User: The target is the divalent-cation tolerance protein CutA: MAEILTVLTTTGSQEEAQTLAAGAIERRVAACAQISGPVTSVYRWEGTVQTDAEWQVLFKTSGQRYEALETYLREAHSYDVPEIVATEVVRGSADYLRWVAEETRPAQPS

The starting binder is a nanobody: QVQLQESGGGLVQAGGSLRLSCAASGRTDSIYTMGWFRQAPGKEREFVATISWRKGITYYTDSVKGRFTISRDNAKNTVYLQMNSLKPDDTAVYYCAASGNPFGFAYREDKYDYWGQGTQVTVSS

Co-folded model of the target and the binder:
């Protein structure tokens, strides 16, 4: 069974979340992207606690395509330092995991 | 410790064009995002356009898409807003803004740390 990952990023608007999600699917660097939000992000930057409303995008992809997904996100994301964090899927339904692997195969030239 | 100075505002007839400029000075190496906001009389200040300083990625509010273009000149530490096909509804004070937060969201006004004084744009019908 191919390695399957969930990859999380956050954006400052629902519009950007939708754009990143659609672009990832179109490029076959993710099989699925789920958008949720708004969430409240709390973090410290230069000594000051920040509070932001953000939208989460959860991608399902294969280990083979992770680097391509990260590269796409780093280039397309509006943040200079975007959150891009992967978690390994240790178990899942076989049909779903197979579908994720199939939808993230690199596009083949004809 | 970033100073922003807008220029290029004025009076123009509907359908006309203006180009706004915003020169940044001071600690410009700490800037990650620059943008334009506007405030019409009696209304809340609203986002117009933003550009990532290093990536050149741009975003626009829907009402200006296709008419306004944000760009930057790295050598001059300057951002521009080219405004074409101007409408009376574009009348507002236009503010340049900059953000020094690399994790922050570029569309929201509360994420911008530095602000210019504003320049008036008036579009006559």
């Amino acid at each position: 069974m191919a390695e399957i990952l969930t990859v999380l990023t956050t954006t400052g608007s629902q519009e950007e979340a939708q754009t990143l999600a659609a672009g990832a699917i179109e490029r076959r660097v993710a099989a699925c992207a789920q958008i949720s939000g708004p969430v409240t992000s709390v973090y410290r930057w230069e000594g000051t606690v920040q509070t932001d409303a953000e939208w989460q995008v959860l991608f399902k992809t294969s280990g083979q395509r992770y680097e391509a997904l990260e590269t796409y996100l780093r280039e397309a994301h509006s943040y200079d330092v975007p959150e891009i964090v992967a978690t390994e899927v240790v178990r899942g339904s076989a049909d779903y995991l197979r579908w994720v692997a199939e939808e993230t195969r690199p596009a083949q030239p004809s | 410790q970033v100073q922003l100075q807008e220029s290029g505002g004025g009076l123009v007839q509907a359908g006309g064009s203006l180009r706004l400029s915003c020169a940044a000075s001071g600690r410009t190496d700490s800037i990650y995002t620059m943008g334009w906001f506007r405030q019409a009389p009696g209304k809340e200040r609203e986002f117009v356009a933003t550009i990532s300083w290093r990536k050149g990625i741009t975003y626009y509010t829907d009402s200006v898409k296709g008419r306004f273009t944000i760009s930057r000149d790295n050598a001059k530490n300057t951002v521009y807003l080219q405004m074409n096909s101007l409408k009376p509804d574009d009348t507002a004070v236009y503010y340049c803004a900059a953000s020094g937060n690399p994790f922050g969201f570029a569309y929201r006004e509360d994420k911008y740390d530095y602000w210019g004084q504003g320049t008036q744009v008036t579009v006559s019908s």

Where does it sit?

Reply: All structures and outcomes here are computed, not measured. Numbering runs sequentially along each chain, without an antibody scheme.

In the binder's CDR3 loop, Asn101, Pro102 and Phe103 cover a patch formed by target Tyr43, Trp45 and Val81. Binder Phe105 rests on target Tyr79, and Lys111 forms a salt bridge with target Asp52. From CDR2, Lys55 and Ile57 meet the end of a target helix and the loop after it, between Arg74 and Tyr79.

User: Is Pro102 to His an upgrade?

Reply: No, a predicted downgrade. Pro102 lies against target Trp45 and Val81, and its backbone hydrogen-bonds to that of target Asp80 and Val81. The mutant cannot be placed reliably. Proline probably supplies both a compact nonpolar surface and the loop shape those bonds need.

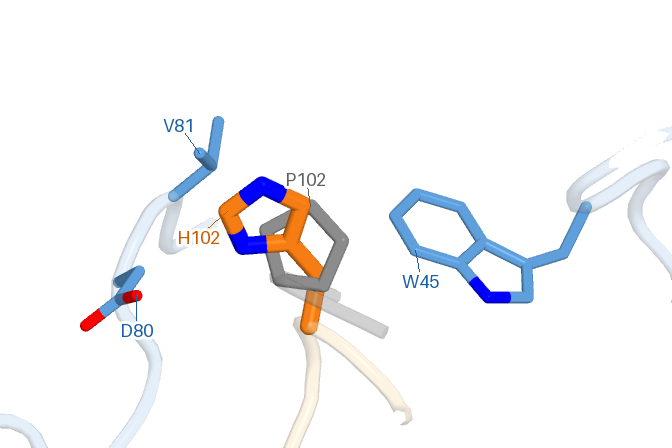
Pro102 to His, with the old side chain gray, the new one orange, and target Trp45, Asp80 and Val81 blue. Throughout, dashed lines are the polar contacts of just the one model drawn; some don't hold up in repeat predictions, and the text doesn't count them.

User: Is the Arg54 to Tyr mutant predicted to bind more strongly?

Reply: No, it is predicted to bind more weakly. Arg54 in CDR2 only grazes target Asp80, yet with tyrosine the binding arrangement becomes uncertain. Lost charge attraction may matter, but so slight a contact explains little.

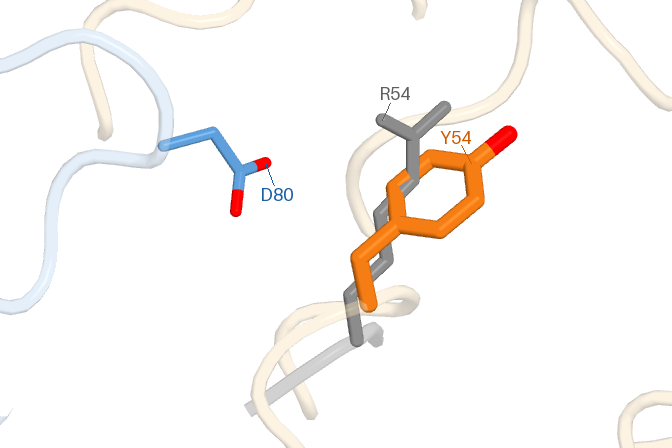
Arg54 to Tyr beside target Asp80.

User: Is the binder improved by Ile57 to Pro?

Reply: It appears not; predicted binding worsens. Ile57 rests against target Ala76, and the mutant has no dependable placement. Proline may give up that contact while distorting the CDR2 backbone.

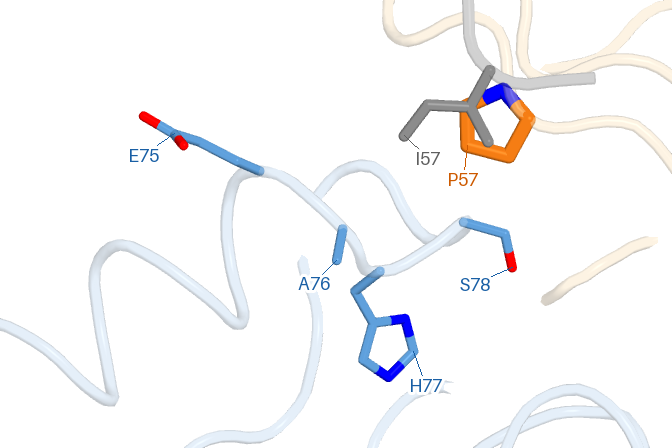
Ile57 to Pro near target Ala76, His77 and Ser78.

User: Summarise the binding consequence of Phe103 to Trp.

Reply: Reduced binding, as modelled. Phe103 fits against target Tyr43, Trp45 and Val81, whereas tryptophan leaves the complex poorly defined. The larger ring may not fit this patch.

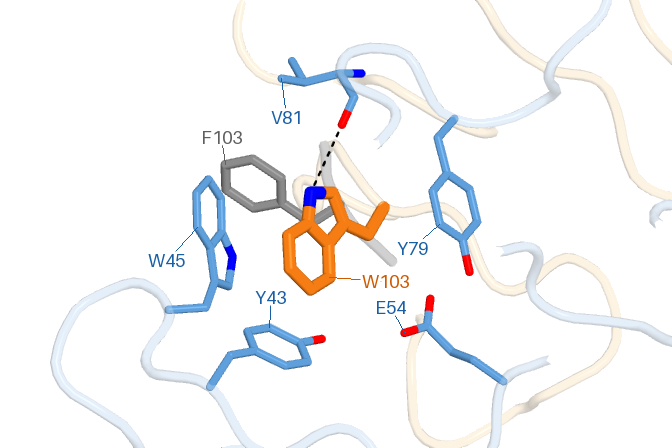
Phe103 to Trp among target Tyr43, Trp45, Tyr79 and Val81.

User: So if I introduce Ser52 to Leu, does binding go down?

Reply: Yes, it is predicted to drop. Binder Ser52 in CDR2 just brushes target Ser78, and no convincing arrangement emerges with leucine. Extra bulk may be awkward here.

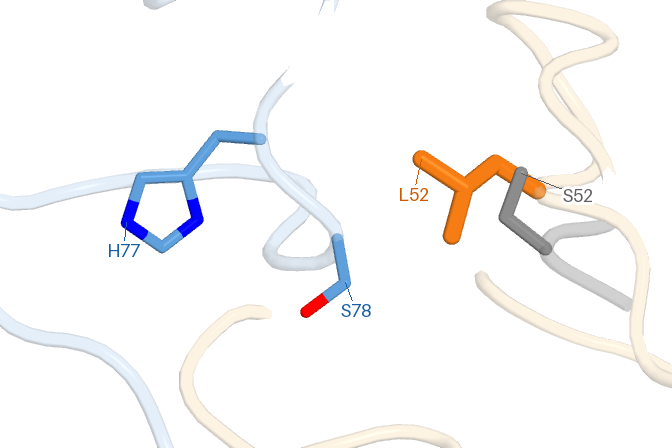
Ser52 to Leu near target His77 and Ser78.

User: Is Ile57 to Phe an upgrade?

Reply: Yes, a predicted upgrade, and it becomes the running best. Phenylalanine keeps isoleucine's contact with target Ala76 and extends across His77 and Ser78, so the broad ring seems to cover the helix end better.

Elsewhere, binder Tyr107 leaves target Ser13. Target Glu15 loses both its salt bridge with binder Lys65 and its unfavorable closeness to binder Asp62.

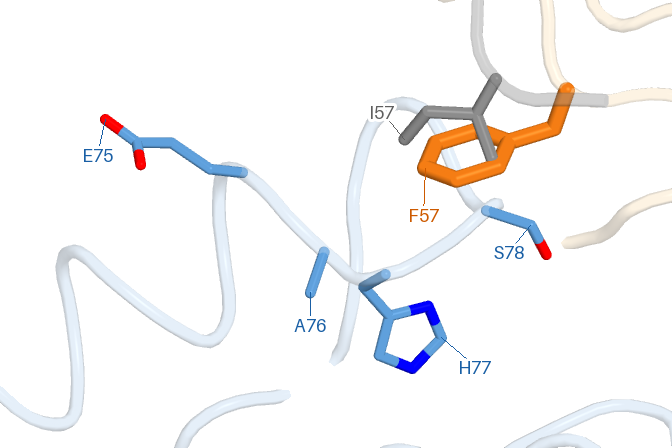
Ile57 to Phe beside target Ala76, His77 and Ser78.

User: With Phe57 in place, is the Lys55 to Trp mutant expected to bind more strongly?

Reply: No, it is expected to bind far more weakly. Lys55 hydrogen-bonds to the backbone of target Arg74, His77 and Tyr79, and the mutant cannot be positioned with confidence. Lysine's charged tip suits the carbonyl oxygens exposed where a helix ends, a role a rigid indole probably cannot fill.

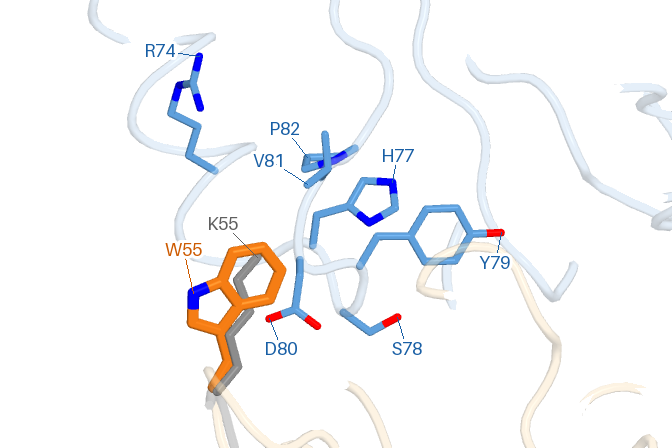
Lys55 to Trp laid onto the earlier design's pose, near target Arg74, His77, Tyr79 and Asp80.

User: Is the binder improved by Phe103 to Val?

Reply: It appears not; computed binding worsens sharply. Without the ring against target Tyr43, Trp45 and Val81, the binder's position is unresolved. Valine is nonpolar too, but probably too short to span the patch.

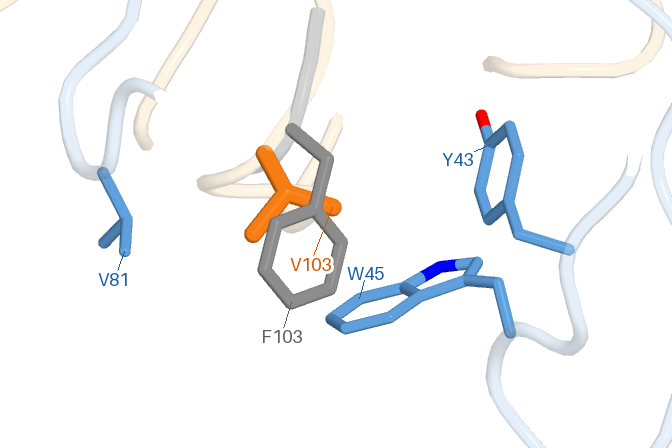
Phe103 to Val with target Tyr43, Trp45 and Val81.

User: Summarise what Phe105 to Leu does to binding.

Reply: Reduced binding is predicted. Phe105 lies against target Ser78 and Tyr79 in the running best, while leucine touches target Gly12 instead. That seems a poor exchange for an aromatic contact with the loop.

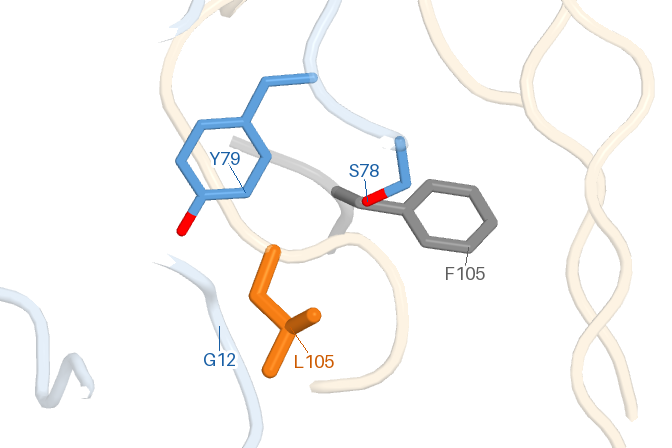
Phe105 to Leu with target Gly12, Ser78 and Tyr79.

User: If I introduce Gly104 to Met, does binding go down?

Reply: No, it holds steady in the prediction, and the running best keeps glycine. Gly104 in CDR3 hardly reaches target Tyr79, whereas methionine lies against target Tyr43, Asp52, Glu54 and Tyr79.

However, binder Phe103 loses contact with target Tyr43, and binder Asp113 comes near the like-charged target Glu46. These changes may offset the added packing, and methionine offers the acidic residues no countercharge.

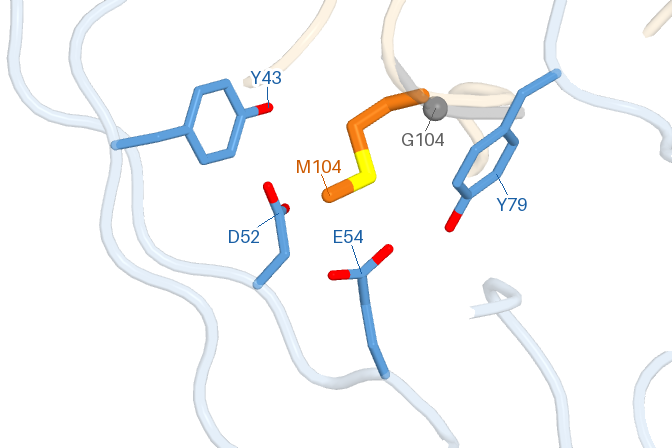
Gly104 to Met among target Tyr43, Asp52, Glu54 and Tyr79.

User: Is Gly100 to Ile an upgrade?

Reply: No, more of a predicted sidegrade, so it is not kept. Gly100 in CDR3 skims target Trp45, and the isoleucine hydrogen-bonds to that residue through its own backbone. The added side chain gains no clear packing, which may be why little changes.

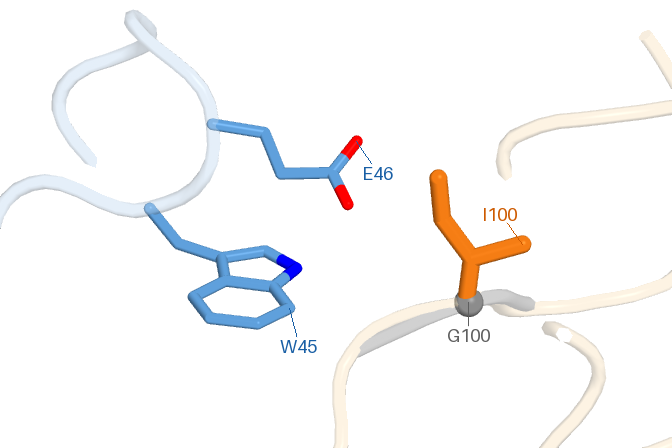
Gly100 to Ile near target Trp45 and Glu46.

User: Is the Phe57 to Thr mutant predicted to bind more strongly?

Reply: No, the prediction is far weaker binding. The ring covering target Ala76, His77 and Ser78 is gone, and no reliable complex emerges. Threonine is probably too small and polar to replace it.

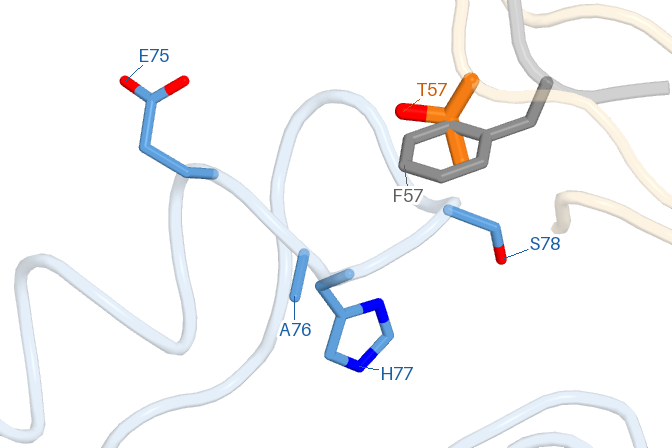
Phe57 to Thr near target Ala76, His77 and Ser78.

User: Is the binder improved by Phe57 to Val?

Reply: It appears not; modelled binding worsens. Valine still touches target Ser78 but loses Ala76 and His77. Binder Lys65 regains its salt bridge with target Glu15, and binder Tyr107 meets target Gly12 and Ser13, apparently without making up for the ring.

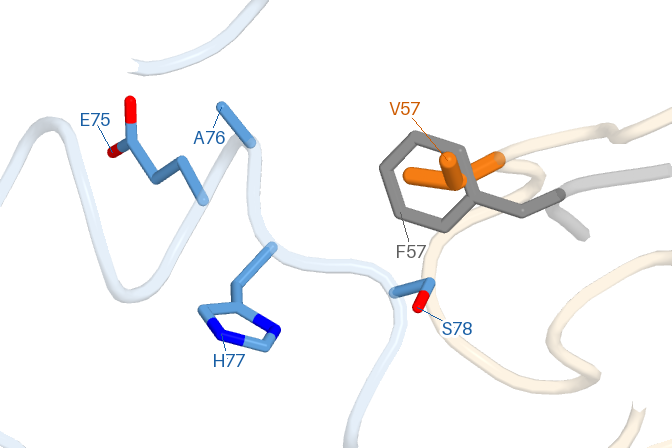
Phe57 to Val beside target Ala76, His77 and Ser78.

User: Summarise the binding consequence of Phe103 to Gly.

Reply: Greatly reduced binding, as computed. Glycine leaves no side chain to meet target Tyr43, Trp45 and Val81, and the placement becomes uncertain. With tryptophan and valine also losing, this position seems to need phenylalanine's size and shape.

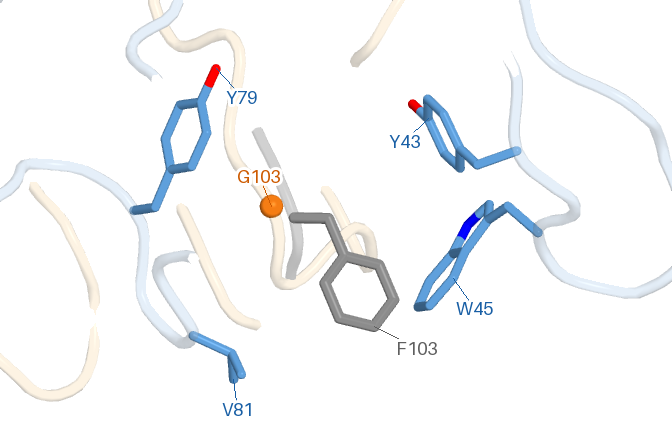
Phe103 to Gly with target Tyr43, Trp45, Tyr79 and Val81.

User: So if I introduce Ser52 to Trp, does binding go down?

Reply: Yes, it is expected to drop. Serine's glancing touch on target Ser78 gives way to close packing and a hydrogen bond to that residue's backbone, and binder Lys65 pairs with target Glu15 again. But binder Phe105 loses its own contact with Ser78. Taken with the leucine mutant, this suggests that bulk here disturbs neighboring contacts.

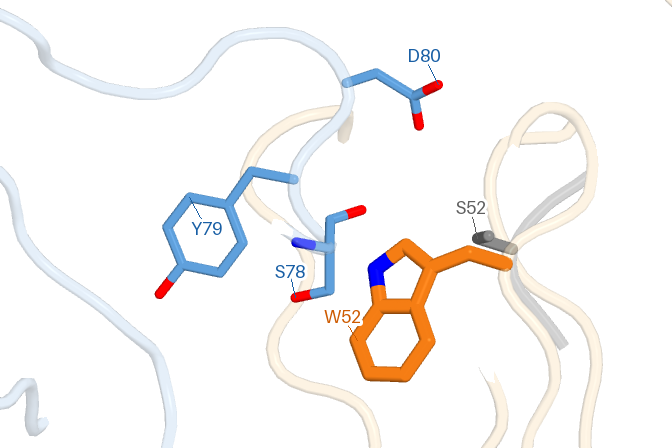
Ser52 to Trp near target Ser78, Tyr79 and Asp80.

User: Is Gly104 to Arg an upgrade?

Reply: Yes, a predicted upgrade, and the substitution joins Phe57 in the running best. Where glycine only brushes target Tyr79, arginine lies against Tyr43 and Tyr79 and forms salt bridges with target Asp52 and Glu54.

As with methionine, binder Phe103 loses target Tyr43 and binder Asp113 approaches target Glu46. Since both side chains reach the same residues with the same side effects, the positive charge is the likely difference.

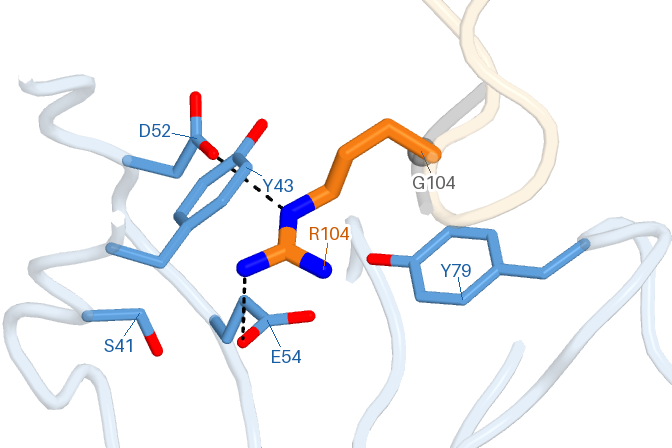
Gly104 to Arg among target Tyr43, Asp52, Glu54 and Tyr79.

User: Is the Lys55 to His mutant predicted to bind more strongly?

Reply: No, it is predicted to bind far more weakly. Lysine's hydrogen bonds to the backbone of target Arg74, His77 and Tyr79 vanish, leaving only faint contact with Arg74, His77 and Asp80. Histidine is shorter and mostly uncharged, so, like tryptophan, it probably cannot cap the helix end.

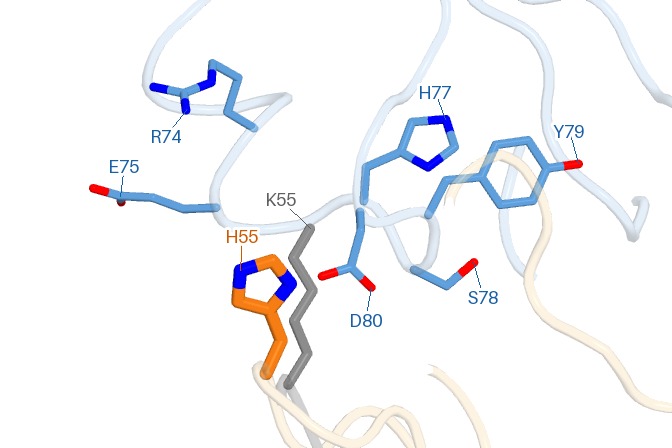
Lys55 to His near target Arg74, His77, Tyr79 and Asp80.

User: Is the binder improved by Ala106 to Pro?

Reply: It appears so; predicted binding improves, and this mutant becomes the running best. Neither residue at this CDR3 position keeps a steady contact with the target, though binder Arg104 now also nestles against target Asp52. Proline may hold the loop in a useful shape, but the contacts alone do not establish that.

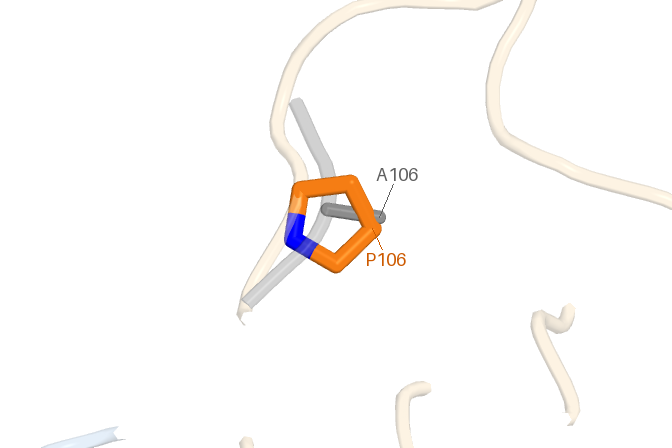
Ala106 to Pro, with no target residue close enough to be drawn.

User: Which design is best overall?

Reply: The one combining Ile57 to Phe, Gly104 to Arg and Ala106 to Pro. It is predicted to bind far better than the start, with a confidently modelled interface.

Its sequence is: QVQLQESGGGLVQAGGSLRLSCAASGRTDSIYTMGWFRQAPGKEREFVATISWRKGFTYYTDSVKGRFTISRDNAKNTVYLQMNSLKPDDTAVYYCAASGNPFRFPYREDKYDYWGQGTQVTVSS

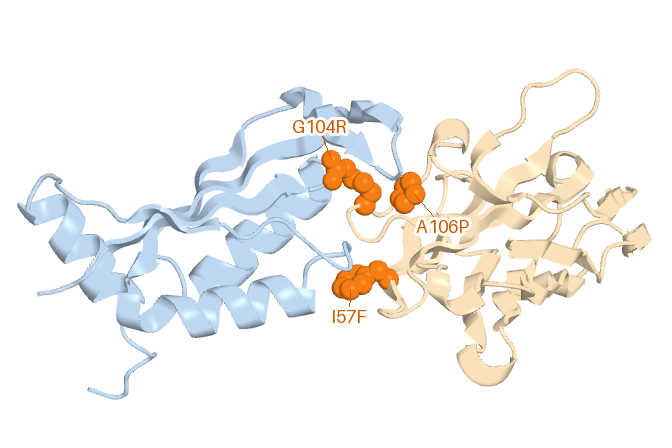
The whole final complex, with the target pale blue, the binder pale orange and the side chains that differ from the start as orange spheres.

User: What does this target want from a binder?

Reply: At the target's helix end, the predictions favor a long, positive hydrogen-bond donor, Lys55, and a broad aromatic ring, Phe57. In CDR3 they favor Pro102 and Phe103 against target Trp45 and Val81, and Phe105 against target Ser78 and Tyr79. Position 104 does best with arginine, whose charge complements target Asp52 and Glu54, and 106 with proline, possibly for rigidity. Binder Tyr32, Asn101 and Lys111 also contact the target, though no mutant tests them.

The predictions argue against rings at 55, smaller residues at 57, resizing Phe103, bulk at binder position 52, and the substitutions tried at Arg54, Pro102 and Phe105. Extra contact alone is not enough: they favor side chains that match the local shape and charge.